# Designing a minibinder for gamma-glutamylcyclotransferase 2-3

The target is gamma-glutamylcyclotransferase 2-3 from Arabidopsis thaliana.

Target sequence: MAMWVFGYGSLIWKTGFPFDESLPGFIKGYRRVFHQGSTDHRGTPDFPGRTVTLEAAHEEVCCGVAYKITKEEDKRDALLHLEVREKQYDQKEYLDFFTDSNASEPAVAGVMVYIASPDKKSNNNYLGPAPLEDIAKQIVKAKGPSGPNRDYLFNLEEALAQLGFKDKHVTDLANQVRHILSESEELDIDATAATANNV

Starting binder sequence: MKTVEELVGEMGFKNKEEYKKKKKEFIDYMKKNGGKVDAYVKDDKDREETIGSLKRVYKYFLESEEPLSNNSKYQLLFIILLIAVFSGELEKYV

This is the structural model for those sequences.
């Protein structure tokens, strides 16, 4: 029997395990939010990054990619990869996945989804909501083993755009991060020697 | 690929108490979450295949992680300790 995994964050552009098929689409009743702290990929324990998790949101959808895995060895590789990669995401859910907003039946029943609990008691790394500007400042500064937190955000924005998906939260954060970075570049040029950070 | 001993030497643990703390954190994680990993190991063949899979996972993260960060080394240590659990050799890495 095939295993299906739903990516709504970095899995969209970087799976890291073999799969047979990928299918763009969405899950219902959830929204994507930068409320999860990352101390092992996009930040450190001293300065966490922000990565996405899902929150229940009536009548909303979250767009992403479902990955089909059929070989037993590939299923084991994917599960162990995800256990390591998503160890700070404490919930594993099985949700209906759709490719057509008008369909009454899911395209895939029971895609596996990793979710970080939206409460500090269950999830030590939950940061929760904050003003957009504060989330953006944190994303600009944080860096972890997978690289700068801002790269995560920009890769997510680009990956969603290439799939034809729009996400206002991602767009607003990416715009705010770009604004902060452009102000920093202006100060560097005005006050000291210019750097090559324009590439 | 670096050995566990080489990685521990590069991690800058001040003493055995700091390393013991990280081992304890791993053990606590496994008590809470180990059932999710153990559910896929049904016999000795599965155990060997699980170790093989974890070595592939280790290589993936080693090649895709930024070098020079203590936190990247802790994540790689996490994978090495998982391998030690399934190989029955966890005490060697104390």
């Amino acid at each position: 029997m095939a295993m299906w995994v739903f990516g709504y964050g970095s899995l969209i552009w970087k799976t890291g395990f073999p799969f047979d098929e990928s299918l763009p689409g969405f899950i219902k009743g959830y929204r994507r939010v930068f409320h999860q702290g990352s101390t092992d990929h996009r930040g450190t324990p001293d300065f966490p990054g922000r990565t996405v998790t899902l929150e229940a949101a009536h009548e909303e959808v979250c767009c992403g990619v479902a990955y089909k895995i059929t070989k037993e060895e590939d299923k084991r590789d994917a599960l162990l990869h995800l256990e390591v990669r998503e160890k700070q995401y404490d919930q594993k859910e099985y949700l209906d996945f759709f490719t057509d907003s008008n369909a009454s039946e899911p395209a895939v029943a029971g895609v596996m989804v990793y979710i970080a609990s939206p409460d500090k008691k269950s999830n030590n790394n939950y940061l929760g909501p904050a003003p957009l500007e504060d989330i953006a400042k944190q994303i600009v500064k944080a860096k972890g083993p997978s690289g700068p937190n801002r790269d995560y955000l920009f890769n997510l924005e680009e990956a969603l755009a290439q799939l034809g998906f729009k996400d206002k939260h991602v767009t607003d954060l990416a715009n705010q991060v770009r604004h902060i970075l452009s102000e920093s570049e202006e100060l560097d040029i005005d006050a000291t020697a210019a750097t090559a950070n324009n590439v | 690929m670096k050995t566990v001993e080489e990685l521990v030497g590069e991690m800058g643990f001040k003493n055995k108490e700091e390393y013991k703390k990280k081992k304890k954190e791993f053990i606590d994680y496994m008590k809470k979450n180990g059932g999710k990993v153990d559910a896929y190991v049904k016999d000795d063949k599965d155990r060997e295949e699980t170790i093989g899979s974890l070595k592939r996972v280790y290589k993936y993260f080693l090649e895709s992680e930024e070098p020079l960060s203590n936190n990247s080394k802790y994540q790689l240590l996490f994978i090495i300790l998982l391998i030690a659990v399934f190989s029955g050799e966890l005490e060697k890495y104390v």

All structures and effects on binding described here are a model's computed estimates, and none has been measured.

## Variant 1: Ser53Asn

What happens when Ser53, in the binder's third helix, becomes asparagine?

Prediction: A large loss of predicted affinity. Ser53 lies against target Arg76 and Asp77 and hydrogen-bonds to Asp77, whereas the asparagine version cannot be placed reliably on the target. The longer amide may not fit where the small hydroxyl does. The starting design stands.

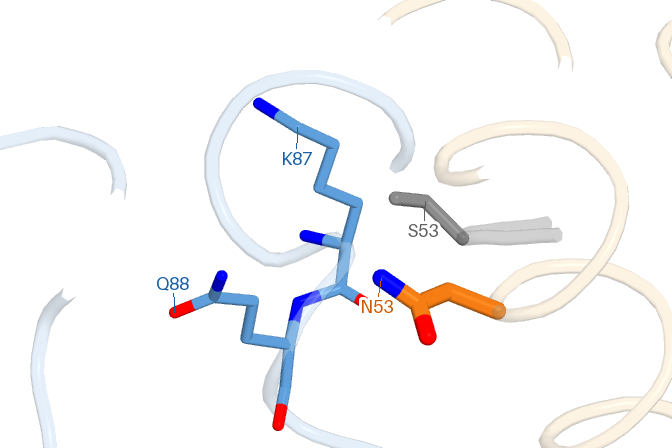
Ser53Asn, with the old binder overlaid on the new pose, the old side chain gray, the new one orange, and target Lys87 and Gln88 blue. Only one of the repeated predictions is pictured each time, with dashes for its possible hydrogen bonds; some don't hold up in repeat predictions, and the text doesn't count them.

## Variant 2: Asp46Gln

Does it matter if Asp46Gln removes a negative charge from the binder's third helix?

Prediction: The change is predicted to be harmless, though no improvement. Asp46 forms a salt bridge with target Arg76, which glutamine only grazes. New contacts may compensate: binder Phe26 meets target Lys87, binder Val37 meets target Leu80, and binder Tyr40 gains a backbone hydrogen bond with Arg76. The change is not kept.

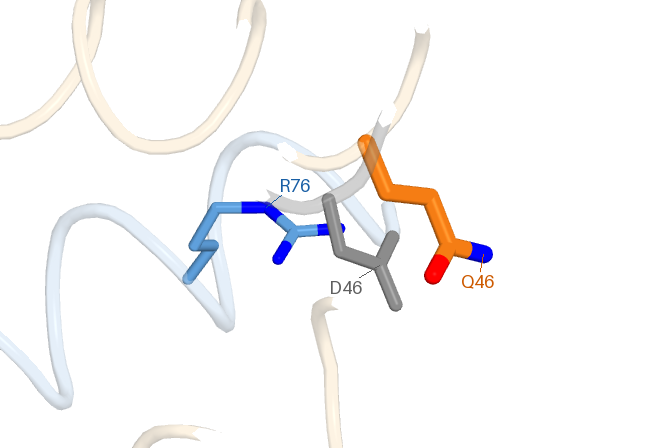
Asp46Gln beside target Arg76.

## Variant 3: Val37His, Glu49Leu and Glu65Val

How does the binder fare with Val37His in its second helix, Glu49Leu in its third and Glu65Val in a loop?

Prediction: Predicted affinity is far lower. Originally, Glu49 rests against target Arg76 in a salt bridge, Glu65 brushes target Ser146, and Val37 has no lasting contact. After the changes no convincing complex forms in the model, so the blame cannot be assigned to any one of them. All three are dropped.

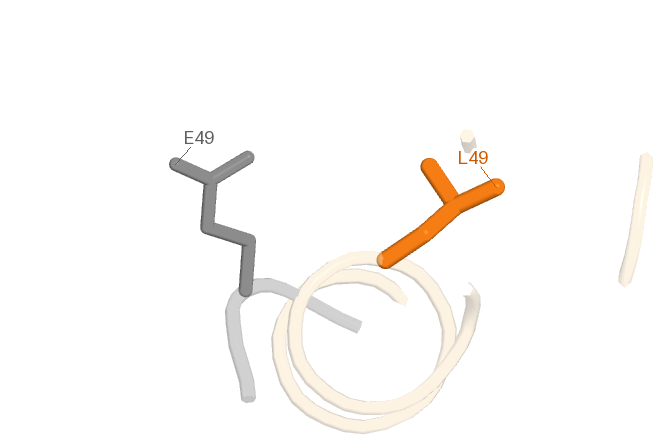
Glu49Leu, with the old binder overlaid on the new pose and no target residue near enough to draw.

## Variant 4: Leu54Phe

What does an aromatic ring do in place of Leu54, in the binder's third helix?

Prediction: Leu54Phe is predicted to be very harmful. Leucine makes a hydrophobic contact with target Leu80, but with phenylalanine the binder's position becomes uncertain. Both side chains are nonpolar, so the likely problem is the ring's size or shape. Leu54 stays.

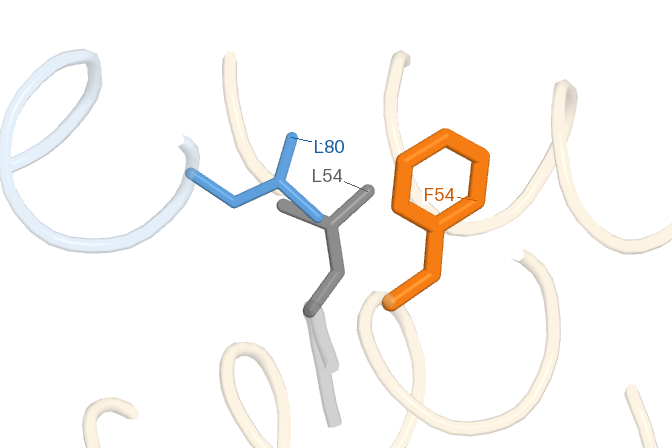
Leu54Phe next to target Leu80.

## Variant 5: Phe61Met

What follows when methionine replaces Phe61, further along the same binder helix?

Prediction: A large predicted loss. The ring covers target His81, Val84 and Arg85, and without it the model finds no dependable binding arrangement. A slender, flexible chain probably cannot replace that broad, rigid surface. Phe61 is retained.

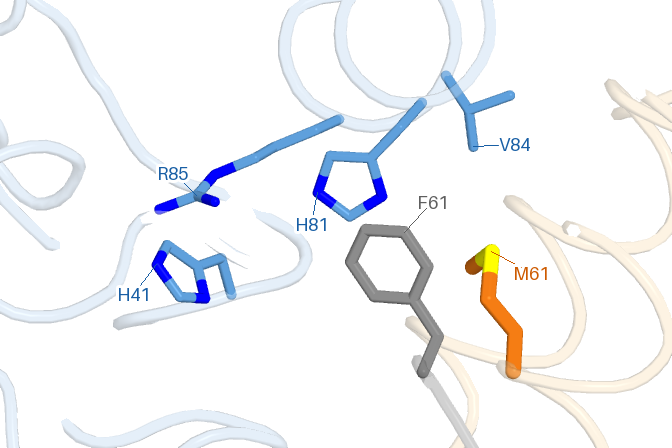
Phe61Met among target His41, His81, Val84 and Arg85.

## Variant 6: Thr50Tyr

How does the binder respond when Thr50, in its third helix, becomes the much larger tyrosine?

Prediction: Predicted affinity is higher. Threonine hardly reaches target Arg76 and Leu80, while tyrosine settles against both. Its ring seems to fill spare room beside the leucine and the arginine's long side chain. Binder Tyr40 also gains hydrogen bonds to target Glu83 and Lys92. This becomes the best design so far.

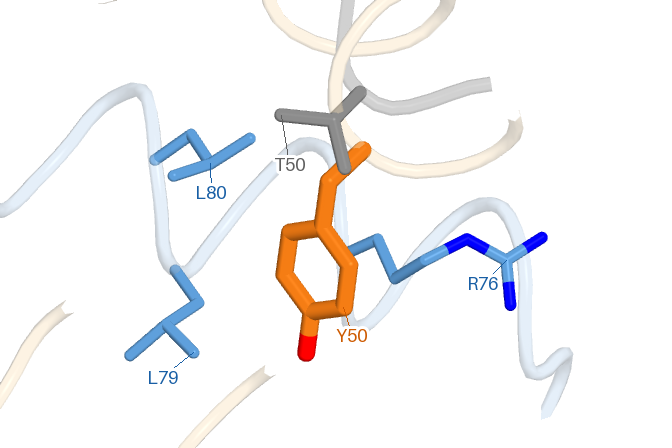
Thr50Tyr with target Arg76, Leu79 and Leu80.

## Variant 7: Glu49Asp, Gly52Asp and Phe61Met

With Tyr50 in place, what comes of combining Glu49Asp, Gly52Asp and Phe61Met in the binder's third helix?

Prediction: The combination is predicted to be harmful. Asp49 still touches target Arg76 but loses the salt bridge, Met61 keeps target His81 but loses Val84, and position 52 makes no regular contact either way.

The binder also shifts. Its Val57 leaves target Leu80, its Tyr60 leaves target Gly16 and His81, and its Arg56 approaches the likewise positive Arg76. New contacts, from binder Tyr29 to target Lys87 and binder Ser53 to Arg76, apparently do not compensate. Phe61Met is a suspect, given its result alone, though the others may contribute. None is kept.

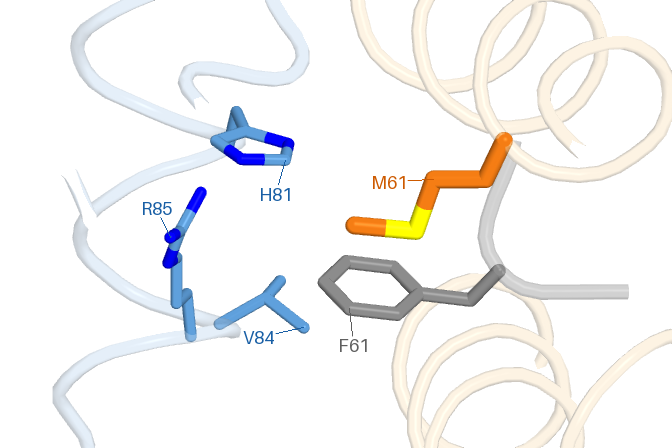
Phe61Met with target His81, Val84 and Arg85.

## Variant 8: Glu49Leu

What does Glu49Leu do as the only change to the best design so far?

Prediction: It brings a predicted gain. Leucine gives up the salt bridge to target Arg76 but still lies against that residue. Nonpolar contact with the arginine's hydrocarbon stem may suit this spot, and leucine also favors helices. The loss in variant 3 therefore probably involves its other changes, although that binder also lacks Tyr50. Leu49 is carried forward.

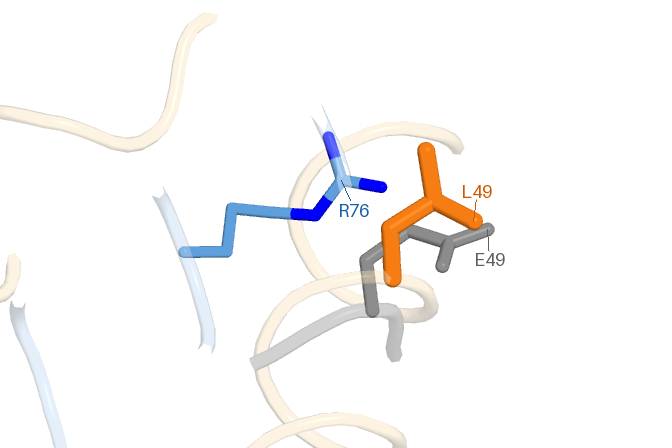
Glu49Leu alongside target Arg76.

## Variant 9: Val37Thr

What is the effect of Val37Thr, which trades a methyl group for a hydroxyl in the binder's second helix?

Prediction: Predicted affinity is lower. Val37 now leans on target Glu83, a contact threonine does not hold, and binder Gln75 loses touch with target Val84. Binder Lys32 gains a hydrogen bond to the backbone of target Ser122, and binder Glu66 reaches target Pro145 and Ser146, but these seem insufficient. Since the two side chains are similar in shape, polarity is a plausible cause. Val37 stays.

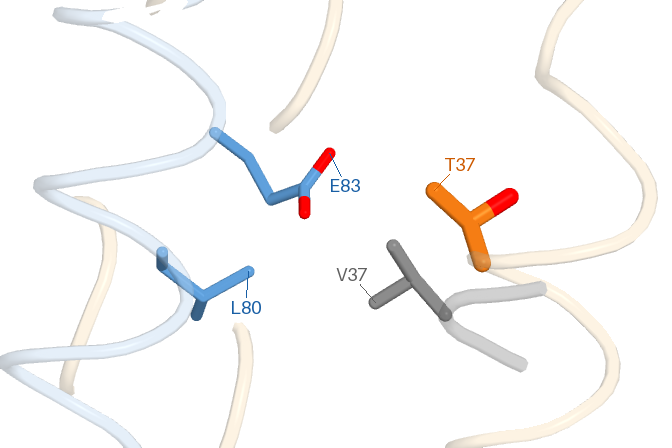
Val37Thr near target Leu80 and Glu83.

## Variant 10: Tyr40His

How does histidine compare with tyrosine at position 40, in a binder loop?

Prediction: Predicted affinity is essentially unchanged. Either ring rests on target Leu79, but histidine loses the hydrogen bond to target Lys92. That bond may be dispensable, or offset as binder Val37 meets target Leu80 and binder Tyr74 meets target Lys87. The best design so far keeps Tyr40.

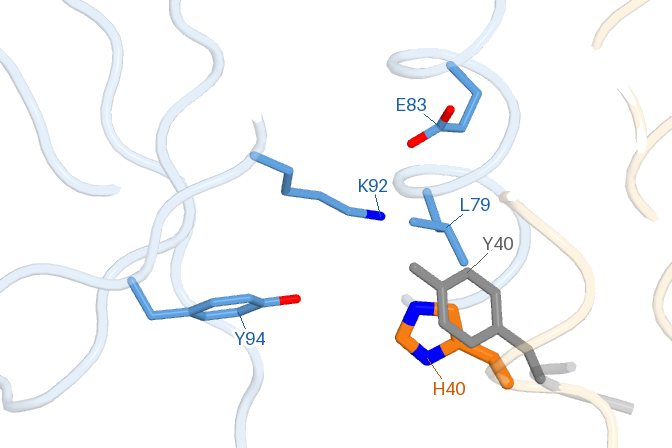
Tyr40His with target Leu79, Glu83, Lys92 and Tyr94.

## Variant 11: Phe61Gln

What if binder Phe61 becomes the polar glutamine?

Prediction: The predicted loss is large. Phenylalanine sits against target His81 and Val84, while the glutamine version has no well-defined placement. Together with the methionine result, this suggests that the patch prefers a flat hydrophobic ring to a flexible chain, polar or not. The change is discarded.

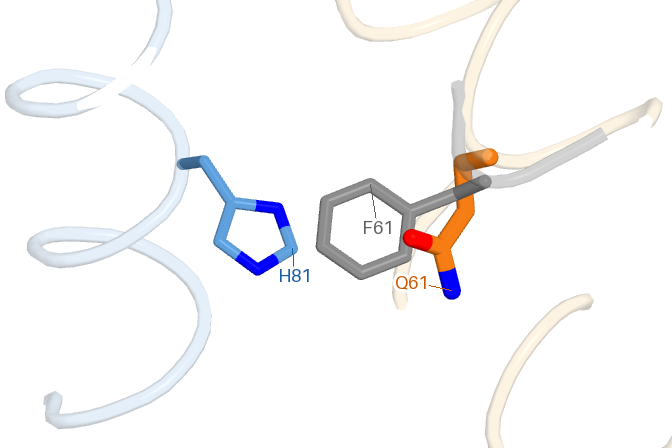
Phe61Gln near target His81, with the old binder overlaid on the new pose.

## Variant 12: Ser53Asn

How does Ser53Asn fare now that the binder carries Leu49 and Tyr50?

Prediction: It is again predicted to be very harmful. Serine still nestles against target Arg76 and Asp77, hydrogen-bonding to the latter, and asparagine again leaves the docking unresolved. The same result in two backgrounds points to a local need for a small side chain. Ser53 remains.

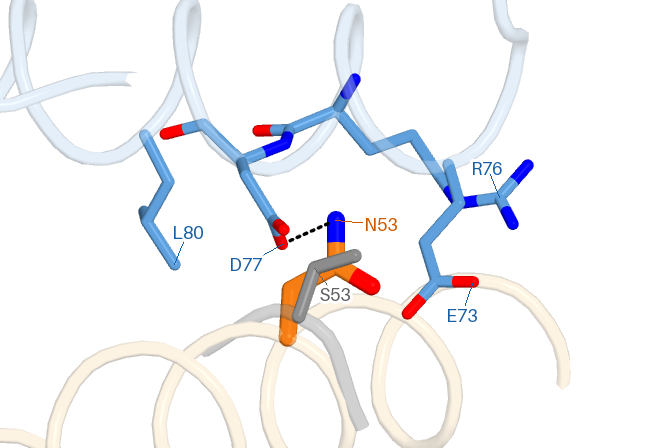
Ser53Asn with target Glu73, Arg76, Asp77 and Leu80.

## Variant 13: Asn71Gly

What happens when Asn71Gly removes a side chain from the binder's fourth helix?

Prediction: Modelled binding stays about level. Asn71 hydrogen-bonds to target His41 and lies against target Pro145, whereas glycine merely skims the proline. Elsewhere, binder Tyr40 and Phe86 reach target Leu80, binder Gln75 hydrogen-bonds to the backbone of target Val84, and binder Val37 leaves target Glu83. These exchanges may cancel out. The change is not adopted.

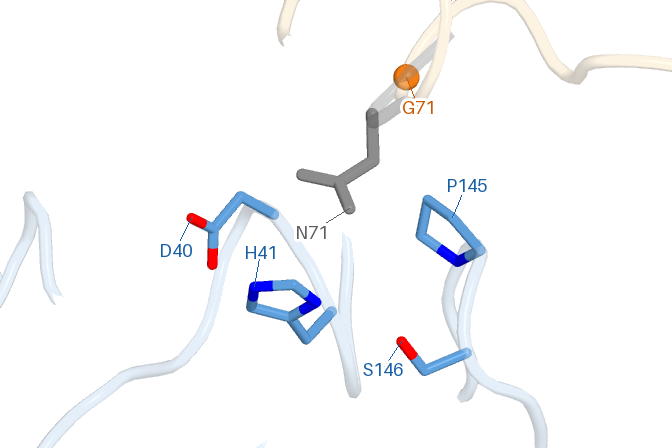
Asn71Gly with target Asp40, His41, Pro145 and Ser146.

## Variant 14: Tyr29Trp, Asn71Ile and Phe78Glu

What results from Tyr29Trp in the binder's second helix, together with Asn71Ile and Phe78Glu in its fourth?

Prediction: Predicted affinity falls sharply. Beforehand, Tyr29 touches target Lys87, Asn71 contacts target His41 and Pro145, and Phe78 spans target Val84 and Lys87. Afterward, no trustworthy pose emerges. Putting a charge against the nonpolar Val84 could be costly, but no variant tests Phe78Glu alone. The set is dropped.

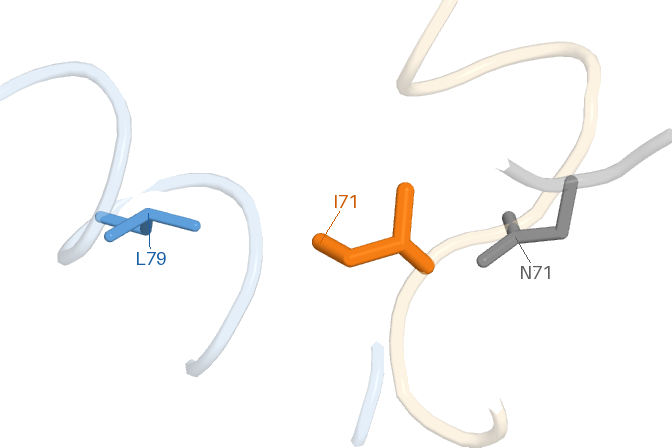
Asn71Ile near target Leu79, with the old binder overlaid on the new pose.

## Variant 15: Tyr50Asp

How does a negatively charged aspartate perform in place of binder Tyr50?

Prediction: Tyr50Asp is predicted to be strongly harmful. Tyrosine bridges target Arg76 and Leu80, and with aspartate the model cannot settle on a complex. Although an acid could in principle pair with the arginine, aspartate is probably too short and polar to fill the space beside the leucine. Tyr50 stays.

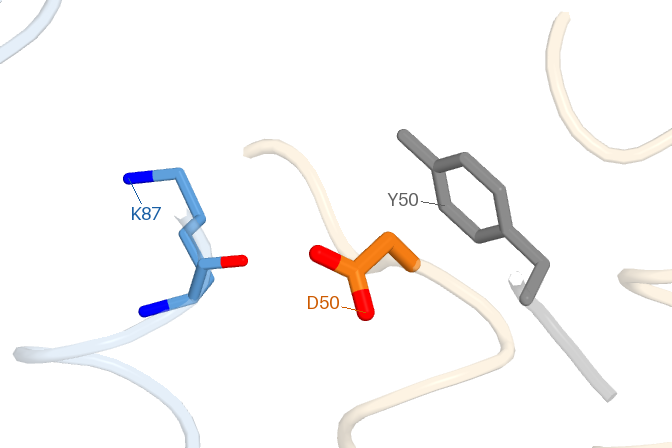
Tyr50Asp near target Lys87, with the old binder overlaid on the new pose.

## Variant 16: Gly9Ser, Met11Leu and Glu91Asp

What do Gly9Ser and Met11Leu in the binder's first helix do alongside Glu91Asp in its fifth?

Prediction: Together they are predicted to be helpful. None of these positions holds a contact with the target before or after, so contacts do not explain the result. An effect on the binder's own fold is possible, but no single change can be credited. All three are kept.

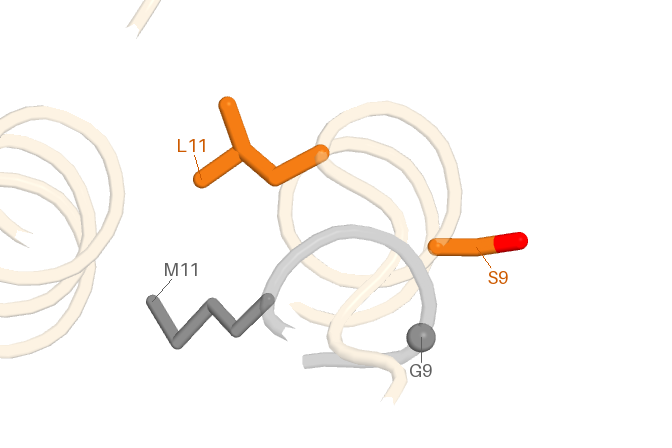
Gly9Ser and Met11Leu, with the old binder overlaid on the new pose and no target residue within drawing range.

## The final design and what the target wants

The best design overall is variant 16, which carries Gly9Ser, Met11Leu, Glu49Leu, Thr50Tyr and Glu91Asp. Its predicted binding is far better than the starting design's, though confidence in the modelled interface is only moderate.

Final binder sequence: MKTVEELVSELGFKNKEEYKKKKKEFIDYMKKNGGKVDAYVKDDKDRELYIGSLKRVYKYFLESEEPLSNNSKYQLLFIILLIAVFSGELDKYV

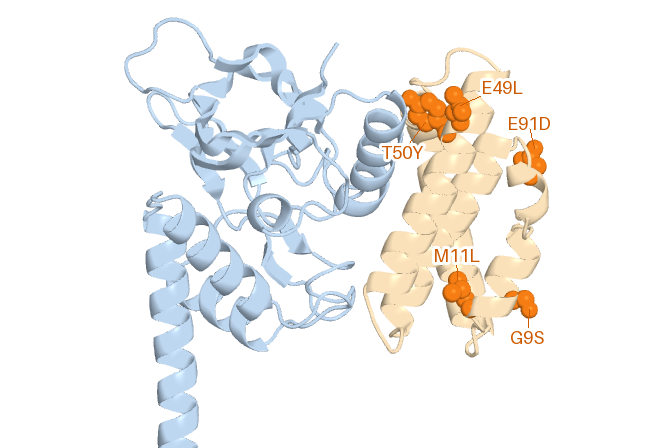
The whole final complex, with the target pale blue, the binder pale orange and side chains that differ from the start as orange spheres.

The predictions favor a binder whose third helix follows the target's helical stretch from Glu73 to Arg85 with closely fitted, mostly hydrophobic side chains. They favor leucine at binder position 49 against target Arg76, tyrosine at 50 across Arg76 and Leu80, leucine at 54 on Leu80, and phenylalanine at 61 over His81, Val84 and Arg85. At binder position 53 they prefer a small serine that hydrogen-bonds to target Asp77.

Other modelled contacts are not tested individually. Binder Arg56 forms salt bridges with target Glu73 and Asp77, binder Val57 and Tyr60 meet target His81, and binder Phe78 and Ile79 cover target Val84. Binder positions 40, 46 and 71 look more forgiving, each tolerating the one replacement tried there alone.

The predictions argue against a larger side chain at binder position 53 or 54, a flexible chain at 61, a short acid at 50 and a polar residue at 37. Around target Arg76, they appear to reward good packing more than salt bridges.